Predicted effects of mutations on a helical minibinder for an HEPN-domain protein from Leptospira

The site addressed here poses a mixed chemical problem. Its centre is greasy, built from aliphatic and aromatic side chains on the target's helices, but lysines and asparagines are scattered around and through it, and an acidic stretch lies in a nearby loop. A binder therefore has to bury nonpolar surface while giving the charged and polar groups suitable partners. The target is a RiboL-PSP-HEPN domain-containing protein from Leptospira, and the binder is a 63-residue minibinder.

Target sequence: MEKRINYYTPELTEYSIINFSIIGKALCVATYFDKICKNFLLALVIKYPQYFKEKFKEFNNINLNSDELYSQIMKIADKINLDRCIKILSKINTENDKFIGFFGRFDKAREARNFIAHDLCLGYPENINKANFRAELAREIKENTSEIVNCLVLMEDLILSFNKEGMLPGIDKSSLVENIVSWVLDDEI
Starting binder sequence: MEKTNEEIKELLEEVLRENSGKISKEQKFTIYTLISIYAIFGPDEDIPDDVVDVAEEIIEKYQ

Here is the predicted structure of the unmutated complex.
Amino acid sequence: MEKRINYYTPELTEYSIINFSIIGKALCVATYFDKICKNFLLALVIKYPQYFKEKFKEFNNINLNSDELYSQIMKIADKINLDRCIKILSKINTENDKFIGFFGRFDKAREARNFIAHDLCLGYPENINKANFRAELAREIKENTSEIVNCLVLMEDLILSFNKEGMLPGIDKSSLVENIVSWVLDDEI
Amino acid sequence: MEKTNEEIKELLEEVLRENSGKISKEQKFTIYTLISIYAIFGPDEDIPDDVVDVAEEIIEKYQ
């Protein structure tokens, strides 16, 4: 009994404190990405309800002539998990060239989010205080948060600039992405 | 004169900035969704009435 309790509560050392900190930041970024994706999907459904009614089964029963469009869509949203939400976004067929590269990246970001949510902390009871775990953790976070942060930055820019000219094409966000990933890792130097 | 879509979006953003500790997570999600709706509708596009009603109710609650 006591041995099982101590197994799940490893000693807090300089290694584990740093490792838990970077895990926590990675989870915050991944969770925020999920929420922003859902916010954007719901906004798109409100703006283009006929398209989503025709294309995706989750929305096929929307009554387009109702004065309760928002409440119908929000009730449907409660039944859509965040993984499905990102899949819908990745499959949106758009005639606008500015979206083509954007939506093609969502599947990789979804896989990266799933890794952070489900796999990143595997083995923490044995390993959180080991020096070689830090190197593996840092590599995994850098790889997966880069995918997520690239999409997160583009998503926020897209939402804020949706009806505005000249912001999306040709803007290099790589420095911003690198700064966010370095912040997660708590050590870029 | 009525508020523009951009003015309502800015008011919703202000609600989040000024009241973050006082807003439930569920209502924060609603406010973020409303901000996204107001961001992607053009300035001359009509937002559905029930969306406008929810947005104005939230702005009034936290003003």
């Amino acid at each position: 009994m006591e041995k099982r309790i101590n197994y799940y509560t490893p000693e807090l050392t300089e290694y584990s404190i740093i490792n838990f900190s970077i895990i926590g930041k990675a989870l915050c970024v991944a969770t925020y990405f999920d929420k922003i994706c859902k916010n954007f999907l719901l906004a798109l459904v409100i703006k283009y309800p006929q398209y989503f009614k025709e294309k995706f089964k989750e929305f096929n029963n929307i009554n387009l002539n109702s004065d309760e469009l928002y409440s119908q869509i929000m009730k449907i949203a409660d039944k859509i998990n965040l993984d499905r939400c990102i899949k819908i976004l990745s499959k949106i067929n758009t005639e606008n060239d500015k979206f083509i590269g954007f939506f093609g990246r969502f599947d990789k970001a979804r896989e990266a989010r799933n890794f952070i949510a489900h796999d990143l902390c595997l083995g923490y009871p044995e390993n959180i205080n080991k020096a070689n775990f830090r190197a593996e953790l840092a590599r995994e976070i850098k790889e997966n948060t880069s995918e997520i942060v690239n999409c997160l930055v583009l998503m926020e820019d897209l939402i804020l600039s949706f009806n505005k000219e000249g912001m999306l094409p040709g803007i290099d966000k790589s420095s911003l992405v690198e700064n966010i990933v370095s912040w997660v890792l708590d050590d870029e130097i | 004169m009525e508020k523009t879509n951009e003015e309502i979006k800015e008011l919703l953003e202000e609600v989040l900035r000024e009241n973050s500790g006082k807003i439930s997570k569920e209502q924060k999600f609603t406010i973020y969704t409303l901000i996204s709706i107001y961001a992607i509708f053009g300035p001359d596009e009509d937002i559905p009435d029930d969306v406008v009603d929810v947005a104005e109710e939230i702005i009034e609650k936290y003003q």

All structures and outcomes below are computed: each effect is read from a structure prediction model's interface score and has not been tested by experiment. Whether any of these designs binds in reality is unknown.

In the starting model, helix 2 of the binder supplies most of the interface. Its Phe29, Thr33, Ile37 and Ile40 face target residues that include Leu42, Ala43, Ile46 and Lys47. The loop after it adds Phe41, Glu45 and Pro48, and helix 3 adds Asp50, Val51 and Val54 near target Tyr70. "The template" means the best design so far, at first the starting binder. Each variant is built on the template and compared with it.

Variant 1. The mutation is Pro48Ile, in the loop between helices 2 and 3. Binding-wise, the Pro48Ile variant is predicted to be severely impaired, and the template stands. Pro48 packs against target Ile46; Ile48 keeps that contact and adds Tyr70. The binder's pose shifts, however. Phe29 loses target Lys38 and Leu42, and Thr33 loses its hydrogen bond to target Asn39. The bulkier side chain possibly gains its local contact at the expense of helix 2.

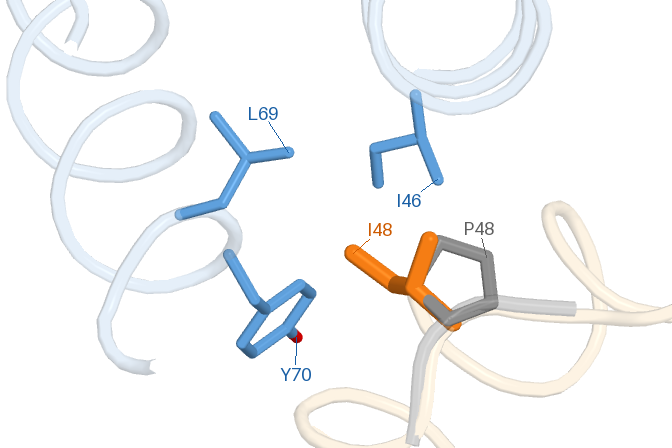
Close-up of Pro48Ile, with the old side chain in gray, the new one in orange and target residues Ile46, Leu69 and Tyr70 in blue. The close-ups each come from a single predicted structure, whose polar contacts are dashed; the text counts only contacts that most of the models share.

Variant 2. Four mutations are combined: Lys9Leu in helix 1, Ile37Ala in helix 2, Phe41Tyr in the loop and Asp50Gln in helix 3. In silico, the combination should lower affinity for the target, and the template is retained. Ala37 keeps target Ala43 but loses Ile46 and Tyr70. Tyr41 keeps Lys47 but loses Ile46 and the backbone hydrogen bond to Asn163. Gln50 still packs on Asp67 and Tyr70 and bonds to the target backbone, while residue 9 has little contact in either form. Lost nonpolar contact at 37 and 41 may contribute, but the four effects cannot be separated.

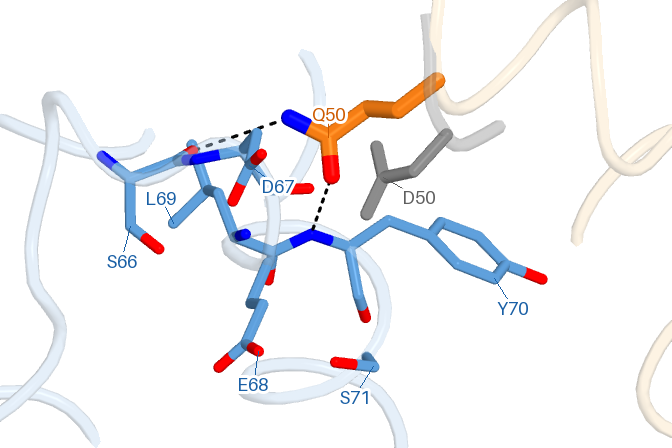
Close-up of Asp50Gln beside target residues Ser66, Asp67, Glu68, Leu69, Tyr70 and Ser71.

Variant 3. The mutation is Gln27Glu, near the start of helix 2. The Gln27Glu binder is likely on par with the template in the model's estimate, so the template does not change. Neither Gln27 nor Glu27 has a steady contact with the target. The new negative charge therefore has no direct partner, which is consistent with the flat result.

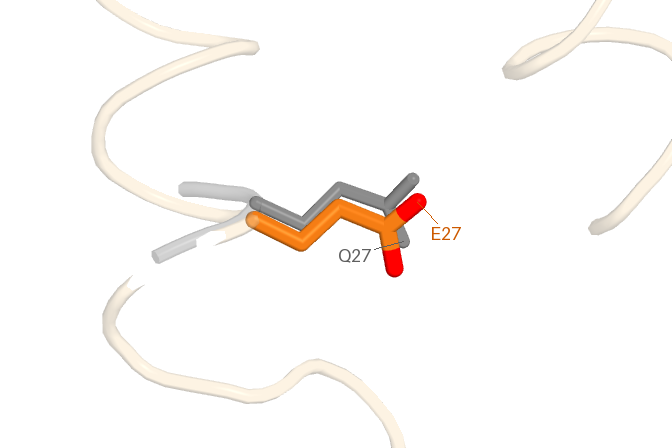
Close-up of Gln27Glu, where no target residue is close enough to be drawn.

Variant 4. The mutations are Thr33Ile and Ile40Phe in helix 2, Phe41Met in the loop and Val51Ile in helix 3. Thr33Ile + Ile40Phe + Phe41Met + Val51Ile vs. the template: predicted to be much weaker, so the template is kept. In the template, Thr33 hydrogen-bonds to target Asn39, Ile40 sits among Ala43, Leu44, Lys47 and Phe162, Phe41 covers Ile46 and Lys47, and Val51 touches Ile46 and Tyr70. The model finds no reliable placement for the variant, so its new contacts cannot be read. Ile33 cannot form a side-chain hydrogen bond, which may be one factor among four.

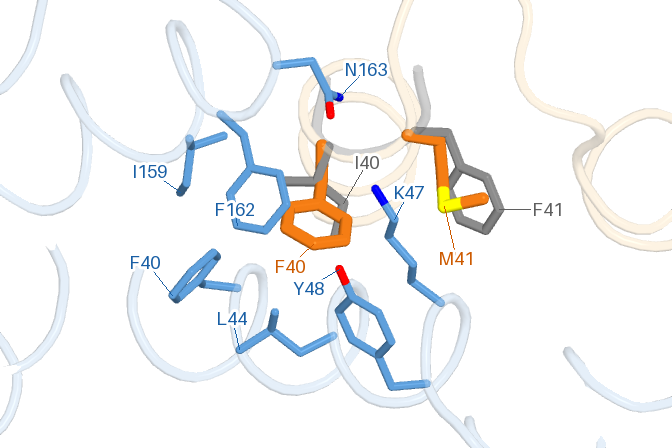
Close-up of Ile40Phe and Phe41Met, the variant laid onto the template's pose, with target residues including Phe40, Leu44, Lys47, Phe162 and Asn163.

Variant 5. The mutations are Lys9Val in helix 1, Thr33Met and Ile37Tyr in helix 2, and Gly42Gln in the loop. So, this four-mutation variant versus the template: the variant is predicted to bind much more weakly, and the template carries on. Before the change, Thr33 bonds to target Asn39 and Ile37 packs on Ala43, Ile46 and Tyr70, while Lys9 and Gly42 make only marginal contact. The variant's own pose is too uncertain to interpret. Larger side chains at 33, 37 and 42 may be hard to accommodate, though none can be blamed individually.

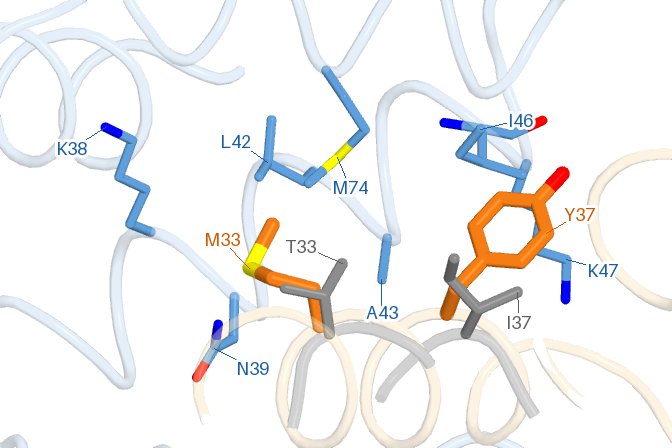
Close-up of Ile37Tyr and Thr33Met, the variant laid onto the template's pose, with target residues including Asn39, Leu42, Ala43 and Ile46.

Variant 6. The mutations are Phe29Asn and Ile40Val in helix 2, with Gly42Ser and Glu45Asp in the loop. Binding-wise, the combined variant is predicted to be impaired, and the template remains in place. Phe29 packs on target Lys35, Lys38, Asn39 and Leu42; Asn29 has only a hydrogen bond to Lys35. Val40 gives up Leu44 but gains Phe40 and keeps its backbone hydrogen bonds to Lys47 and Asn163. Ser42 grazes the same residues as glycine, and Asp45 preserves the salt bridge with Lys47. The loss of aromatic surface at 29 is the most visible change, and a plausible contributor.

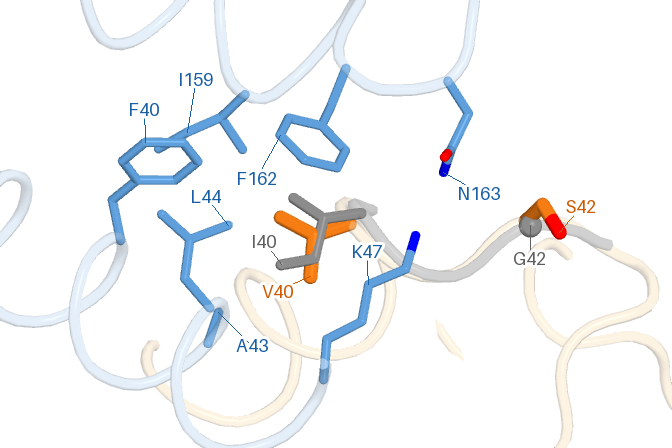
Close-up of Ile40Val and Gly42Ser beside target residues including Phe40, Ala43, Leu44, Lys47 and Phe162.

Variant 7. The mutation is Ile37Gln, in the middle of helix 2. In silico, Ile37Gln should lower affinity for the target by a large margin, and the template is unchanged. Ile37 packs on target Ala43, Ile46 and Tyr70. With glutamine there, the model no longer settles on a dependable bound pose. As this is the only mutation, the effect belongs to position 37, probably because a polar side chain suits this nonpolar spot poorly.

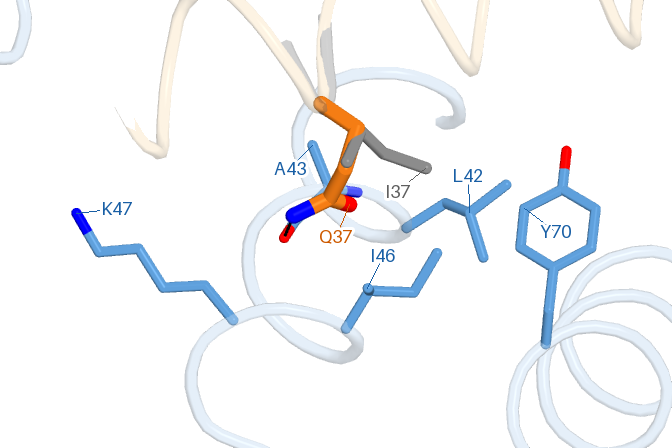
Close-up of Ile37Gln beside target residues Leu42, Ala43, Ile46, Lys47 and Tyr70.

Variant 8. The mutations are Gln27Glu and Tyr32Arg in helix 2, with Asp50Gln and Val54Ile in helix 3. The four-mutation binder is likely tighter than the template by prediction, and it becomes the new template. Gln50 drops the target's Asp67, keeps Glu68 and Tyr70, and hydrogen-bonds to Ser71 as well as to the backbone of Leu69, Tyr70 and Ser71. Ile54 still packs on Tyr70, Arg32 grazes target Tyr32 and Asn39 as tyrosine did, and Glu27 has no steady contact. Removing a negative charge near the target's acidic residues may help, but the gain cannot be assigned to any one mutation.

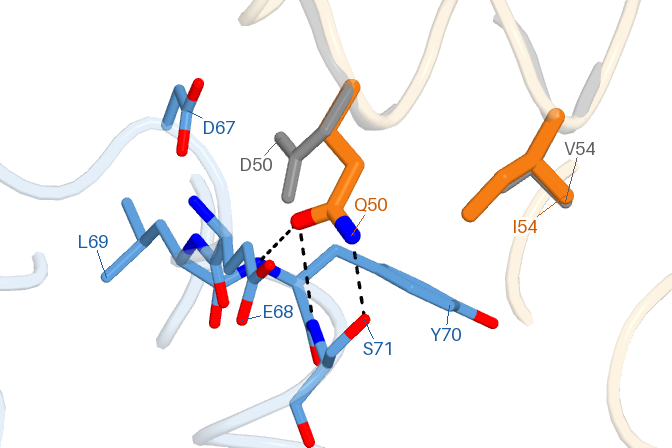
Close-up of Asp50Gln and Val54Ile beside target residues Asp67, Glu68, Leu69, Tyr70 and Ser71.

Variant 9. The mutation is Tyr62Phe, near the end of helix 3. Tyr62Phe vs. the template: predicted to be equivalent, so the mutation is not carried forward. Neither side chain has a steady contact with the target. Removing one hydroxyl group away from the interface would be expected to matter little.

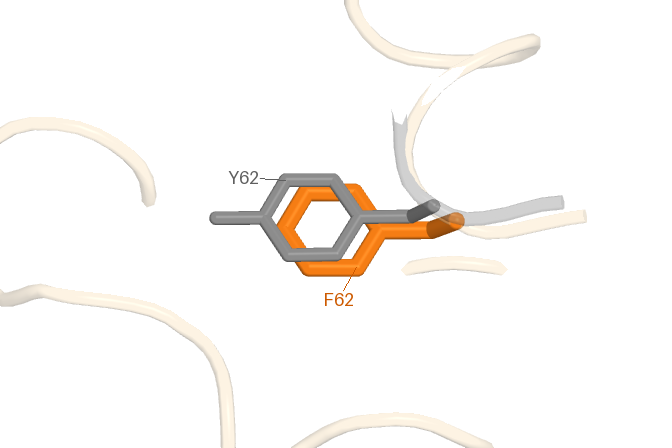
Close-up of Tyr62Phe, where no target residue is close enough to be drawn.

Variant 10. The mutation is Thr30Phe, in the first half of helix 2. So, the Thr30Phe variant versus the template: the variant is predicted to bind tighter, and it becomes the new template. Thr30 only grazes target Tyr70, whereas Phe30 packs on Tyr70, Ile73 and Met74. Nearby, Phe29 gains Ala77, while Ile37 loses Tyr70 and Gln50 loses its bond to the Leu69 backbone. With a single mutation, the gain belongs to position 30, and the larger nonpolar surface is the likely reason.

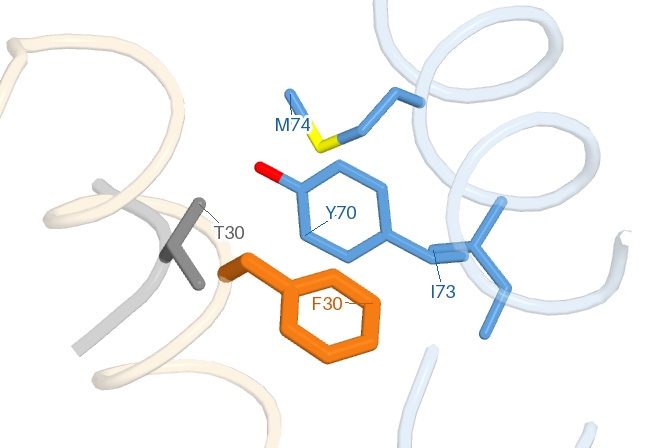
Close-up of Thr30Phe beside target residues Tyr70, Ile73 and Met74.

Variant 11. The mutations are Phe29Trp and Ile40Met in helix 2, with Glu45Met and Pro48Lys in the loop. Binding-wise, this variant is predicted to be severely impaired, and the template holds. In the template, Phe29 packs on target residues from Lys35 to Ala77, Ile40 lies among Phe40, Ala43, Leu44, Lys47 and Phe162, Glu45 pairs with Lys47, and Pro48 covers Ile46. No trustworthy pose emerges for the variant. Met45 cannot form the salt bridge, which may add to the loss, but the mutations are not separable.

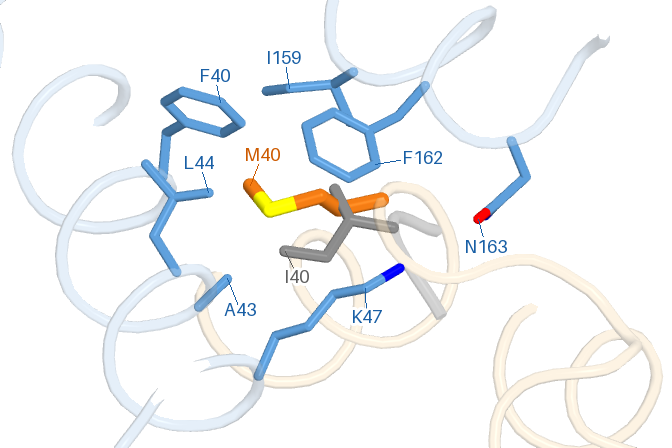
Close-up of Ile40Met, the variant laid onto the template's pose, with target residues including Phe40, Ala43, Leu44, Lys47 and Phe162.

Variant 12. The mutations are Phe29Val, Thr33Ile and Ile40Ser in helix 2, and Glu45Asp in the loop. In silico, the combination should lower affinity for the target substantially, and the template stays. It replaces the broad packing of Phe29, the Thr33 bond to target Asn39 and the nonpolar contacts of Ile40; Asp45 at least keeps the charge that faces Lys47. The variant's bound pose is not resolved with confidence. Smaller side chains at 29 and 40 probably fill the greasy surface less well, although their shares are unknown.

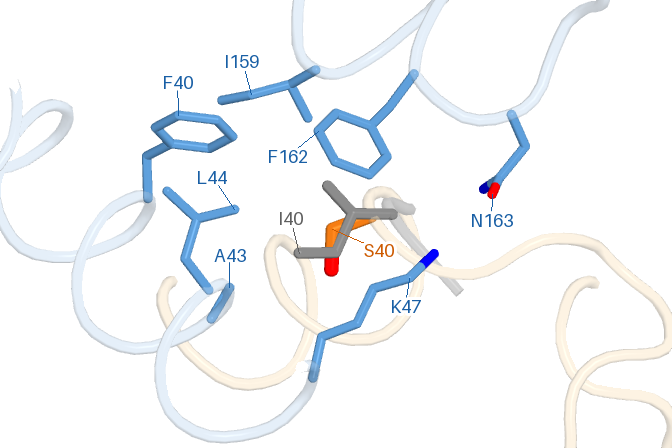
Close-up of Ile40Ser, the variant laid onto the template's pose, with target residues including Phe40, Ala43, Leu44, Lys47 and Phe162.

Variant 13. The mutation is Glu27Asp, at the position already altered in the template. The Glu27Asp binder is likely much looser than the template, according to the model, and is set aside. Glu27 grazes target Tyr70, and Asp27 has no steady contact. Phe29 loses Lys38, Leu42 and its backbone hydrogen bond to Asn39, while Gln50 and Val51 gain contact with Tyr70. The charge is the same and the side chain only slightly shorter, so the contacts do not explain why the predicted loss is so large.

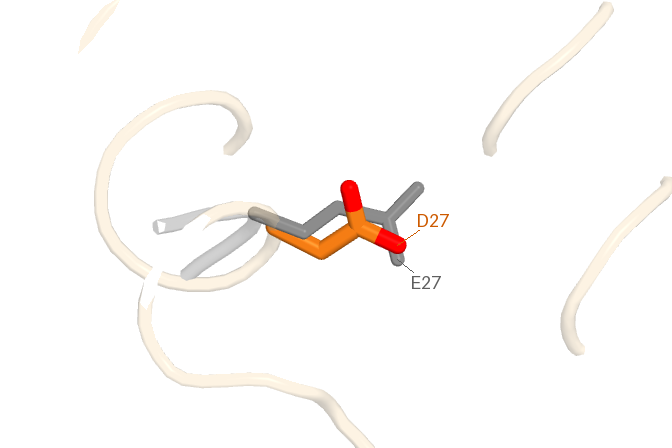
Close-up of Glu27Asp, the old binder laid onto the new pose, where no target residue is close enough to be drawn.

Variant 14. The mutation is Lys25Asn, at the start of helix 2. Lys25Asn vs. the template: predicted to be equivalent, so the template is left as it is. Neither residue has a steady contact with the target, and the lost positive charge has no evident partner there.

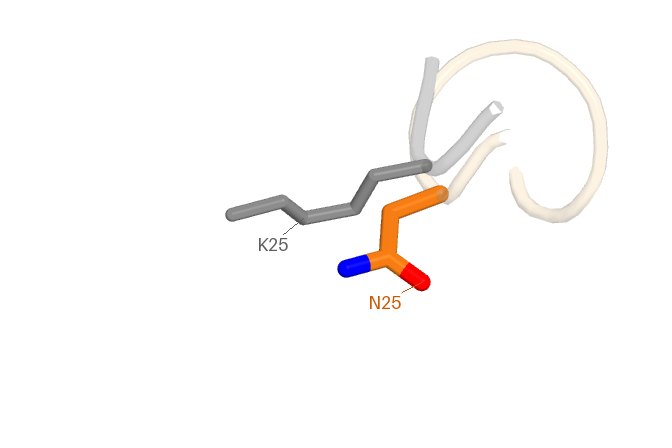
Close-up of Lys25Asn, where no target residue is close enough to be drawn.

Variant 15. The mutations are Glu27Val and Ala39Leu in helix 2, with Phe41Gln and Gly42Ser in the loop. So, this combined variant versus the template: the variant is predicted to bind far more weakly, and the template is kept. Phe41 packs on target Ile46 and Lys47, and both Phe41 and Ala39 make backbone hydrogen bonds to Asn163. The model gives no clear pose for the variant. Replacing an aromatic side chain with a polar one at 41 may contribute, but the other three mutations could matter too.

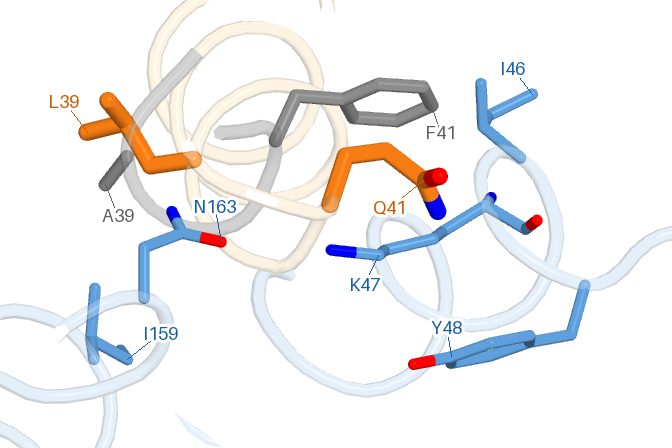
Close-up of Phe41Gln and Ala39Leu, the variant laid onto the template's pose, with target residues Ile46, Lys47, Tyr48, Ile159 and Asn163.

The best design overall is the Thr30Phe variant, which also carries Gln27Glu, Tyr32Arg, Asp50Gln and Val54Ile. It is predicted to bind far better than the starting binder, with a confidently modelled interface.

Final binder sequence: MEKTNEEIKELLEEVLRENSGKISKEEKFFIRTLISIYAIFGPDEDIPDQVVDIAEEIIEKYQ

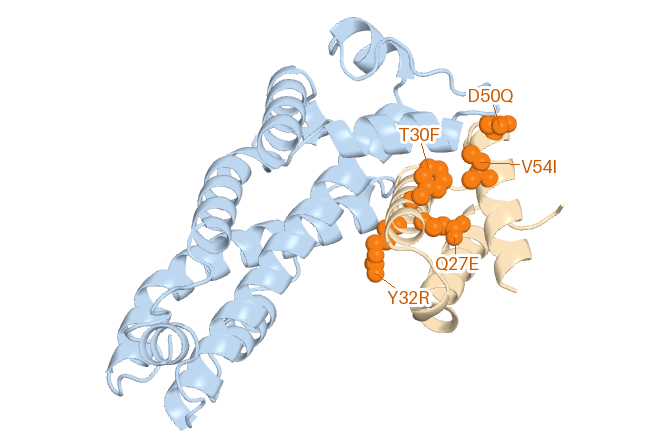
The whole final complex, with the target in pale blue, the binder in pale orange and the side chains that differ from the start shown as orange spheres.

What this target wants from a binder, as far as the predictions show, is a nonpolar helix 2 with a few well-placed polar contacts. The clearest lessons come from single mutations. Position 30 favors a large aromatic side chain, which reaches Tyr70, Ile73 and Met74 on the target. Position 37 favors isoleucine against Ala43 and Ile46: glutamine is costly there, and combinations containing alanine or tyrosine also score worse. In the loop, Pro48 is best left alone, since isoleucine alone disturbs the pose and a combination containing lysine fares no better.

Other positions carry more doubt, because they change only in combinations. Phenylalanine at 29 and 41 and isoleucine at 40 remain the favored choices, as every combination replacing them is predicted to be weaker. Thr33, which bonds to target Asn39, follows the same pattern. An acidic residue at 45 can pair with Lys47, and aspartate keeps that pairing in the one pose that shows it. Glutamine at 50 appears in both a weaker and a stronger combination, so it is compatible with good predicted binding but not proven helpful.

The predictions advise against polar side chains in the greasy centre and against bulk that shifts the binder's pose. Positions 25 and 62, away from the interface, tolerate the changes tried. Position 27 warns against assuming that little contact means little effect: glutamate is neutral when introduced alone, yet shortening it to aspartate in the later template is predicted to be costly.